# Mutating a minibinder against a flavodoxin family protein

The target is a flavodoxin family protein from unclassified Mesosutterella.

Target sequence: MHSSIDTGALCVVFSSRSGNTEKLARVVSSSLSLPGPRRASDAPPEPGALTFFGFWIDKGAMDAESLAFLRRLDAAAAKAGRTARAALFGTMGGDPAGPRAKKYEKTVREALARECPHLAVVSLQLWQGRIAPEVVASLRALYPLSPATLRSIKEAAKHPDEKDEASTAAWALEVAAPAPAF

Starting binder: SMTPEEIARLQRNLIRVWRSFGVLTPAEIARLQALERDGSPRARREFKRLIADVLDAQFGPEYAPGLRQ

Modelled complex:
């Protein structure tokens, strides 16, 4: 009965403070033809499902609410005598193709390996989150910002854009696809 | 070149905007409001430092370096 893993069961859960991760979570849900993502505060852990989990980078690591949810998922998996599968999508400031993103991913994976031994991370992807123009405008009104800071803010204002959303959808479909036979 | 009144007004507007976009926690709002009301040079430096901390936490270190000087 409980010995088979239902890889066809999918759920999407997220934690979001500024709305960036929520935006990507809605793209994932839509691409998988699901009714919608659920907030980590409202969702039960489902150790038998493939959980698409949306997090955000907080000072170089996974945000605390996300980690707390994944620890609950890990505990539920342990109780059920199984491994829970998670596909992680995250938002970060700065360039997700750069060396800082690699460090963030490494930090996240190491923390989960240490704290969530019954959780298999089947994929992890980062996207650049958007800083709202109104937030930027209020900052600039009060403080002079360097040209380097202004360039970083301008780049962040482009993201997550339609290309990011398309790549998120493609990633979700690829991760959800059945594995080929060996 | 900004007067104390102008600085305080801009600080209050920043808090209002950042609150409405979900950038600040209740504890951060309370602290920033207290620093705005204080208005001393030390409080203004601390306000700026806390803003830099929020940017670092929310969006990454690219946005904070000019503020931490």
């Amino acid at each position: 009965m409980h010995s088979s893993i239902d890889t066809g069961a999918l759920c999407v859960v997220f934690s979001s403070r500024s709305g960036n991760t929520e935006k990507l979570a809605r793209v994932v849900s839509s691409s998988l033809s699901l009714p919608g993502p659920r907030r980590a505060s409202d969702a039960p852990p489902e150790p038998g499902a493939l959980t698409f989990f949306g997090f955000w980078i907080d000072k170089g690591a996974m945000d605390a609410e996300s980690l707390a949810f994944l620890r609950r998922l890990d505990a539920a998996a342990a109780k059920a005598g199984r491994t829970a599968r998670a596909a992680l999508f995250g938002t970060m400031g700065g360039d997700p193709a750069g060396p800082r993103a690699k460090k963030y991913e490494k930090t996240v994976r190491e923390a989960l390996a240490r704290e969530c031994p019954h959780l298999a991370v089947v994929s992890l992807q980062l996207w650049q989150g958007r800083i709202a123009p109104e937030v930027v405008a209020s900052l600039r009104a009060l403080y002079p910002l360097s040209p380097a800071t202004l360039r970083s803010i301008k780049e962040a204002a482009k993201h997550p854009d339609e290309k990011d959303e398309a790549s998120t959808a493609a990633w979700a479909l690829e991760v959800a696809a059945p594995a080929p036979a060996f | 070149s900004m007067t104390p009144e102008e600085i305080a007004r801009l600080q209050r507007n920043l808090i209002r905007v950042w609150r409405s976009f979900g950038v600040l926690t209740p504890a951060e709002i309370a602290r920033l409001q207290a620093l705005e009301r204080d208005g001393s040079p030390r409080a203004r430096r601390e306000f700026k430092r806390l803003i830099a901390d929020v940017l670092d936490a929310q969006f990454g270190p690219e946005y904070a370096p000019g503020l931490r000087q």

All structures and outcomes here are computed, and none is measured.

## F21H+V23Y

Problem: Binder F21 rests on target A132, E134 and V135, while the V23 backbone hydrogen-bonds to target R17. What does F21H+V23Y do?

Solution: Predicted affinity is about the same, so the starting design remains the baseline. H21 keeps those neighbors and hydrogen-bonds to target E134. Y23 adds contacts with target S18, A132 and V135, but binder V17 leaves target S138. Added contacts need not bring a net gain.

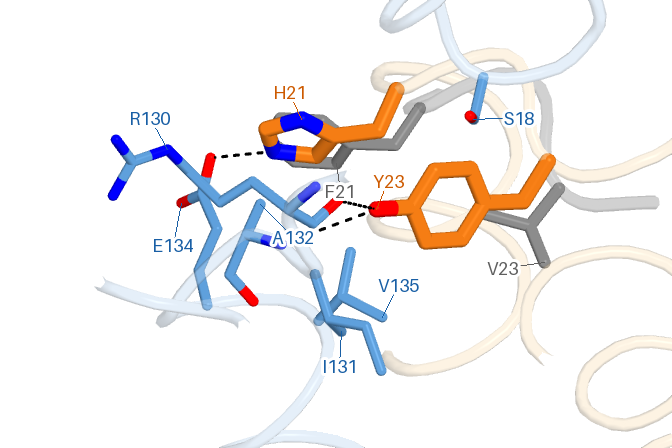
F21H+V23Y near target S18, A132, E134 and V135, with old side chains gray, new ones orange and target residues blue. Dashes in these pictures mark polar contacts in a single prediction; the text counts only contacts that most of the models share.

## A57Q+G66Q

Problem: Binder A57 lies against target K59, and G66 grazes target T149. How do two glutamines fare?

Solution: The calculation has no real preference, and the baseline stays. Q57 hydrogen-bonds to target D58, and Q66 to target P144 and S146, while binder Q58 loses its bond to target S18. The new bonds may only repay the cost of displacing water.

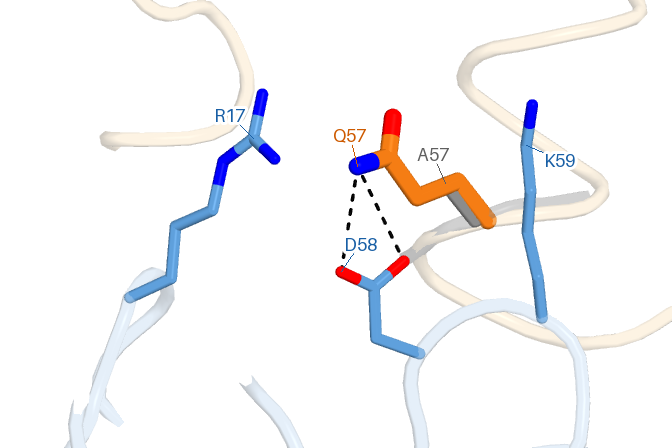
A57Q beside target R17, D58 and K59.

## D53T+F59Y

Problem: Binder D53 skims target K59. F59 contacts target I131 and shares a backbone hydrogen bond with target G93. What follows from D53T+F59Y?

Solution: Predicted binding hardly changes, and neither mutation is kept. T53 has no lasting contact. Y59 lies against target G93 and I131 without the backbone bond, suggesting that either ring can fill this space.

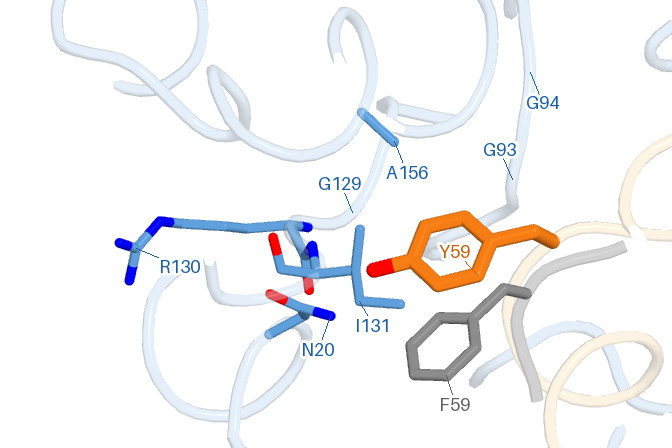
F59Y near target N20, G93 and I131.

## V23F+F59Y

Problem: Binder V23 bonds through its backbone to target R17, and F59 meets target G93 and I131. What if F59Y is paired with V23F in the loop?

Solution: This variant is predicted to bind more tightly and becomes the baseline. F23 contacts target V135 and Y59 contacts target I131, although both backbone bonds disappear. Binder E28 switches its salt bridge from target R17 to K59, and binder Q58 bonds to the target I57 backbone. The larger nonpolar surface of F23 may help, but neither mutation is tested alone.

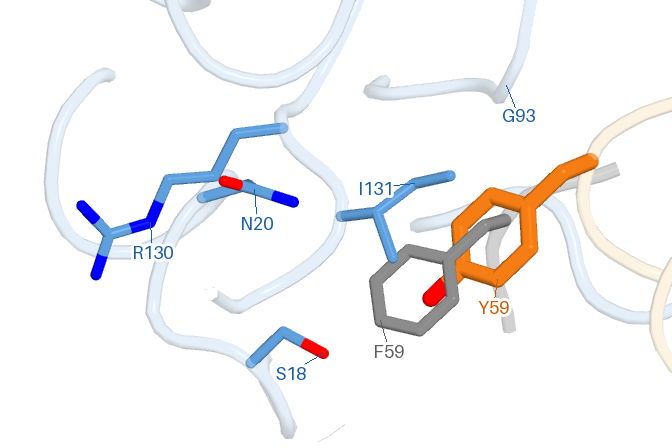
F59Y among target S18, G93, R130 and I131.

## E62Y

Problem: Binder E62, in helix 4, forms a salt bridge with target R100 and touches target S152. How does tyrosine compare?

Solution: Predicted affinity falls, so E62 stays. Y62 lies against target G94 and R100, but a neutral ring probably cannot replace the attraction between opposite charges.

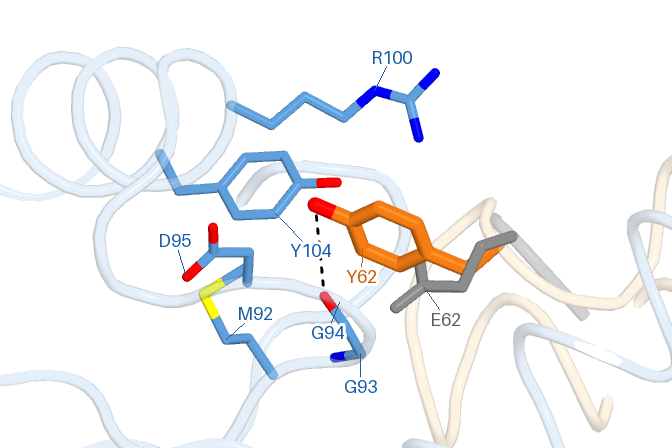
E62Y near target G94 and R100, with the old binder overlaid on the new pose.

## K48H+G66V

Problem: Binder K48 leans on target Y143, while G66 brushes target P144, S146 and T149. What does K48H+G66V bring?

Solution: The pair is disfavored by the calculation and dropped. H48 still meets target Y143 and V66 settles against target T149, but binder F21 and Q58 lose contacts with target S18 and I57, respectively. Branched valine may fit helix 4 poorly, though losing the lysine could also be responsible.

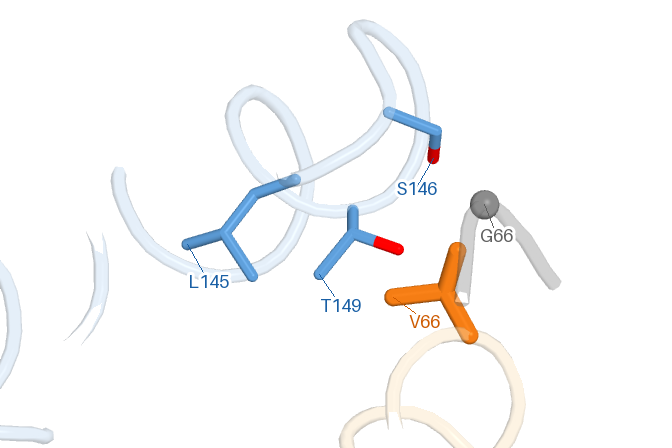
G66V beside target L145, S146 and T149.

## L55I+Q58M

Problem: In binder helix 3, L55 touches target L139 and Q58 hydrogen-bonds to the target I57 backbone. What happens with isoleucine and methionine?

Solution: The mutations are predicted to weaken binding, and the baseline holds. I55 makes no steady contact, and M58 only grazes target I57 and G93. Isoleucine's different branching and methionine's lack of an amide could each contribute.

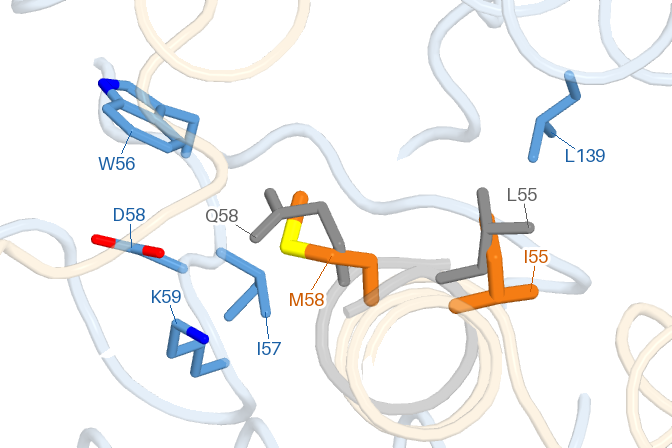
L55I+Q58M near target W56, I57, D58 and L139.

## A64S

Problem: Binder A64, in helix 4, has no lasting contact with the target. Does serine make a difference?

Solution: Predicted affinity rises, and A64S joins the baseline. S64 has no steady partner either, so its contacts do not explain the gain. Elsewhere, binder M2 reaches target A141, and binder L10 and N13 reach target S138, while binder L14, W18 and F21 give up contacts.

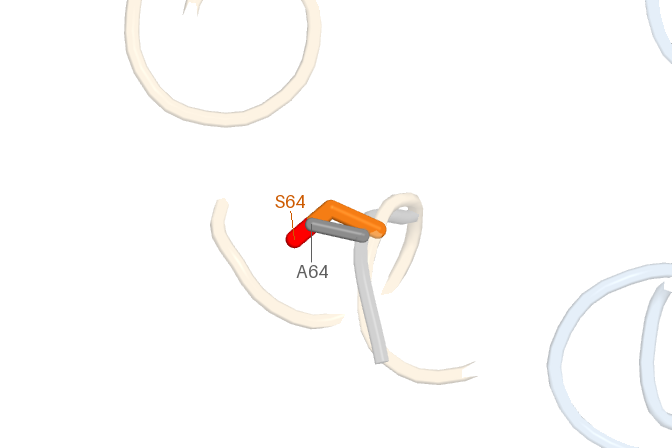
A64S, with no target residue close enough to draw.

## F23L

Problem: In the current baseline, binder F23 rests against target W56. What is the effect of leucine here?

Solution: Predicted affinity falls sharply, so F23 is retained. L23 touches target V135 and makes a backbone hydrogen bond to target K59, but no longer meets W56, and helix 1 rearranges its contacts. Hydrophobicity alone seems insufficient without the reach and flat face of a ring.

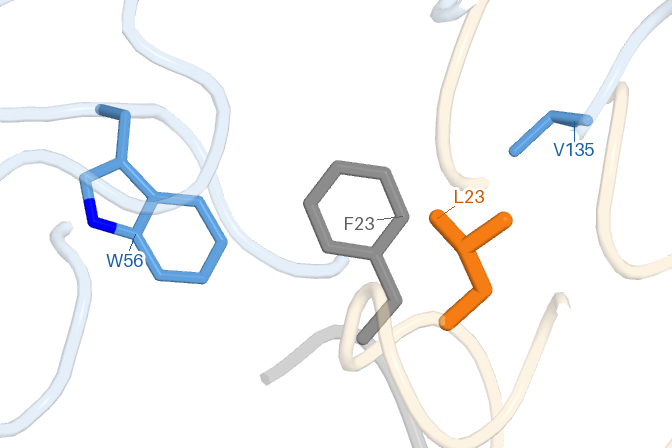
F23L beside target W56 and V135.

## L10A+F21H

Problem: In binder helix 1, L10 contacts target S138, A141 and L142, and F21 contacts target R17, S18 and A132. How does L10A+F21H fare?

Solution: It is favored by the calculation, and both mutations carry forward. A10 keeps target L142, H21 keeps target S18, and binder I7 now reaches L142 too. Smaller side chains may let the helix settle better. F21H brings no gain alongside V23Y, however, and its share here is unknown.

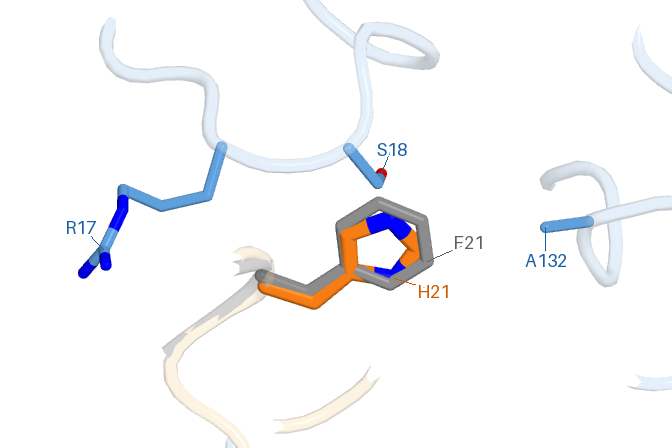
F21H near target R17, S18 and A132.

## R19S

Problem: Binder R19, in helix 1, only brushes target R17. What does a short, neutral serine do?

Solution: Predicted affinity stays roughly level, and the baseline is unchanged. S19 makes the same glancing contact, suggesting that this side chain contributes little.

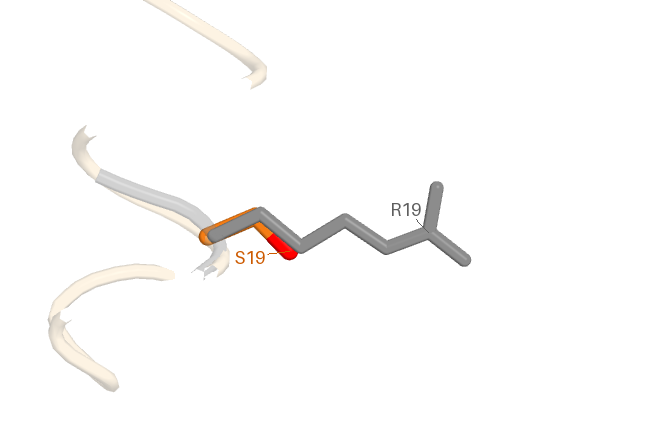
R19S, with no target residue near enough to show.

## F23A

Problem: Binder F23 still lies against target W56. What happens when its side chain shrinks to a methyl group?

Solution: The variant is predicted to bind much more weakly and is set aside. A23 merely skims target R17, and binder M2, I7 and L14 lose contacts with target A141, L142 and V135, respectively. As with leucine, losing the ring against W56 is the likely cause.

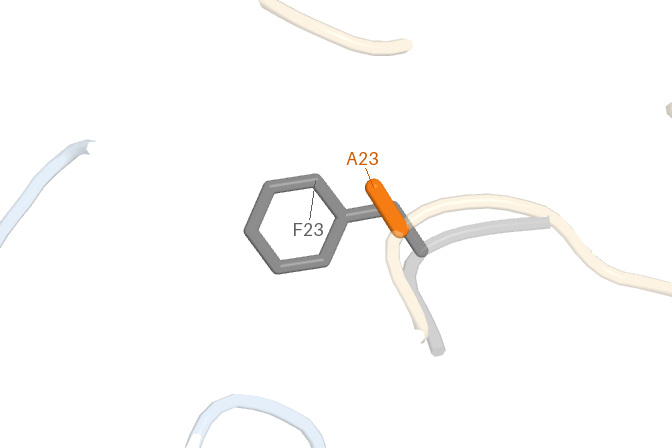
F23A, with the old binder overlaid on the new pose and no target residue close enough to draw.

## H21Y+Y59P

Problem: Binder H21 touches target S18. Y59 contacts target I131 and shares a backbone hydrogen bond with target G94. What comes of H21Y+Y59P?

Solution: The calculation strongly disfavors the pair, and the baseline stands. The pose shifts, with Y21 meeting target A132, E134 and V135 while P59 just grazes target G93. Proline lacks both an aromatic ring and a backbone NH, making it the likelier culprit, though the effects are not separated.

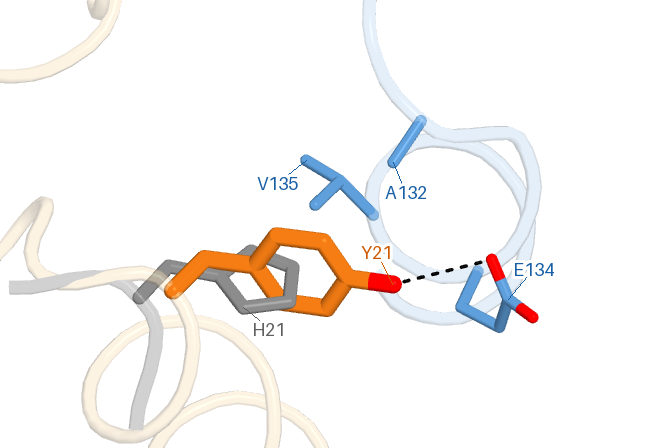
H21Y near target A132, E134 and V135, with the old binder overlaid on the new pose.

## Y59H+E62P

Problem: Binder Y59 engages target G94 and I131, and E62 pairs with target R100. How do histidine and proline compare?

Solution: Together they are predicted to weaken binding greatly, so neither is kept. In a shifted pose, H59 retains target I131 and bonds through its backbone to target G93. P62 touches target R100 without a salt bridge. As with E62Y, the lost charge may matter, and proline may also strain helix 4. A cost from H59 cannot be excluded.

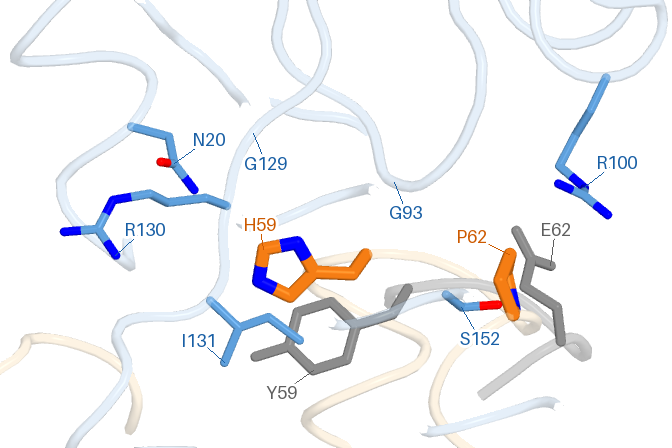
Y59H+E62P among target G93, R100, I131 and S152.

## L14R

Problem: Binder L14, in helix 1, sits against target V135, S138 and L139. What does arginine do there?

Solution: Predicted affinity falls steeply, and L14 stays. The calculation cannot place this variant reliably, so no new contacts can be described. A long, charged side chain probably suits this largely nonpolar patch poorly.

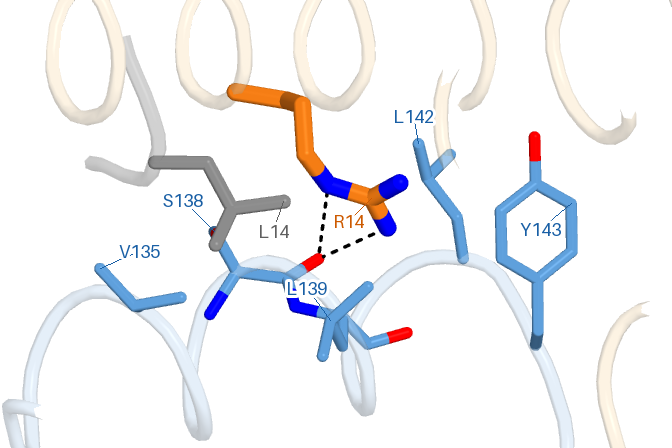
L14R near target V135, S138, L139 and L142.

## The resulting design

The best design carries L10A+F21H+V23F+F59Y+A64S. It is predicted to bind far more tightly than the starting binder, and its interface is modelled with confidence.

Final binder: SMTPEEIARAQRNLIRVWRSHGFLTPAEIARLQALERDGSPRARREFKRLIADVLDAQYGPEYSPGLRQ

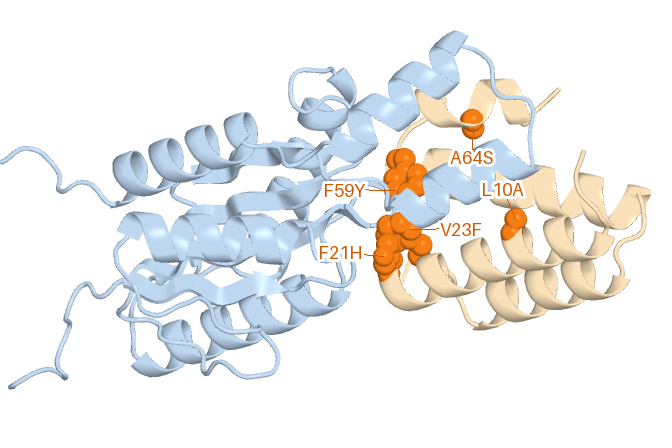
The final complex, with the target pale blue, the binder pale orange and side chains that differ from the start as orange spheres.

## What this target wants from a binder

The predictions favor phenylalanine at binder position 23 against target W56, nonpolar leucine at 14 against target V135 and L139, and acidic glutamate at 62 opposite target R100. Single mutations support each of these choices.

Paired mutations give less direct support for an aromatic ring at binder position 59 against target I131, leucine at 55 against target L139, and a hydrogen-bonding glutamine at 58 near target I57 and D58. Binder A10 and H21 are favored together, and S64 is favored despite having no steady target contact.

The predictions argue against leucine or alanine at binder position 23, arginine at 14 and losing the charge at 62. More tentatively, they also argue against proline at 59 or 62.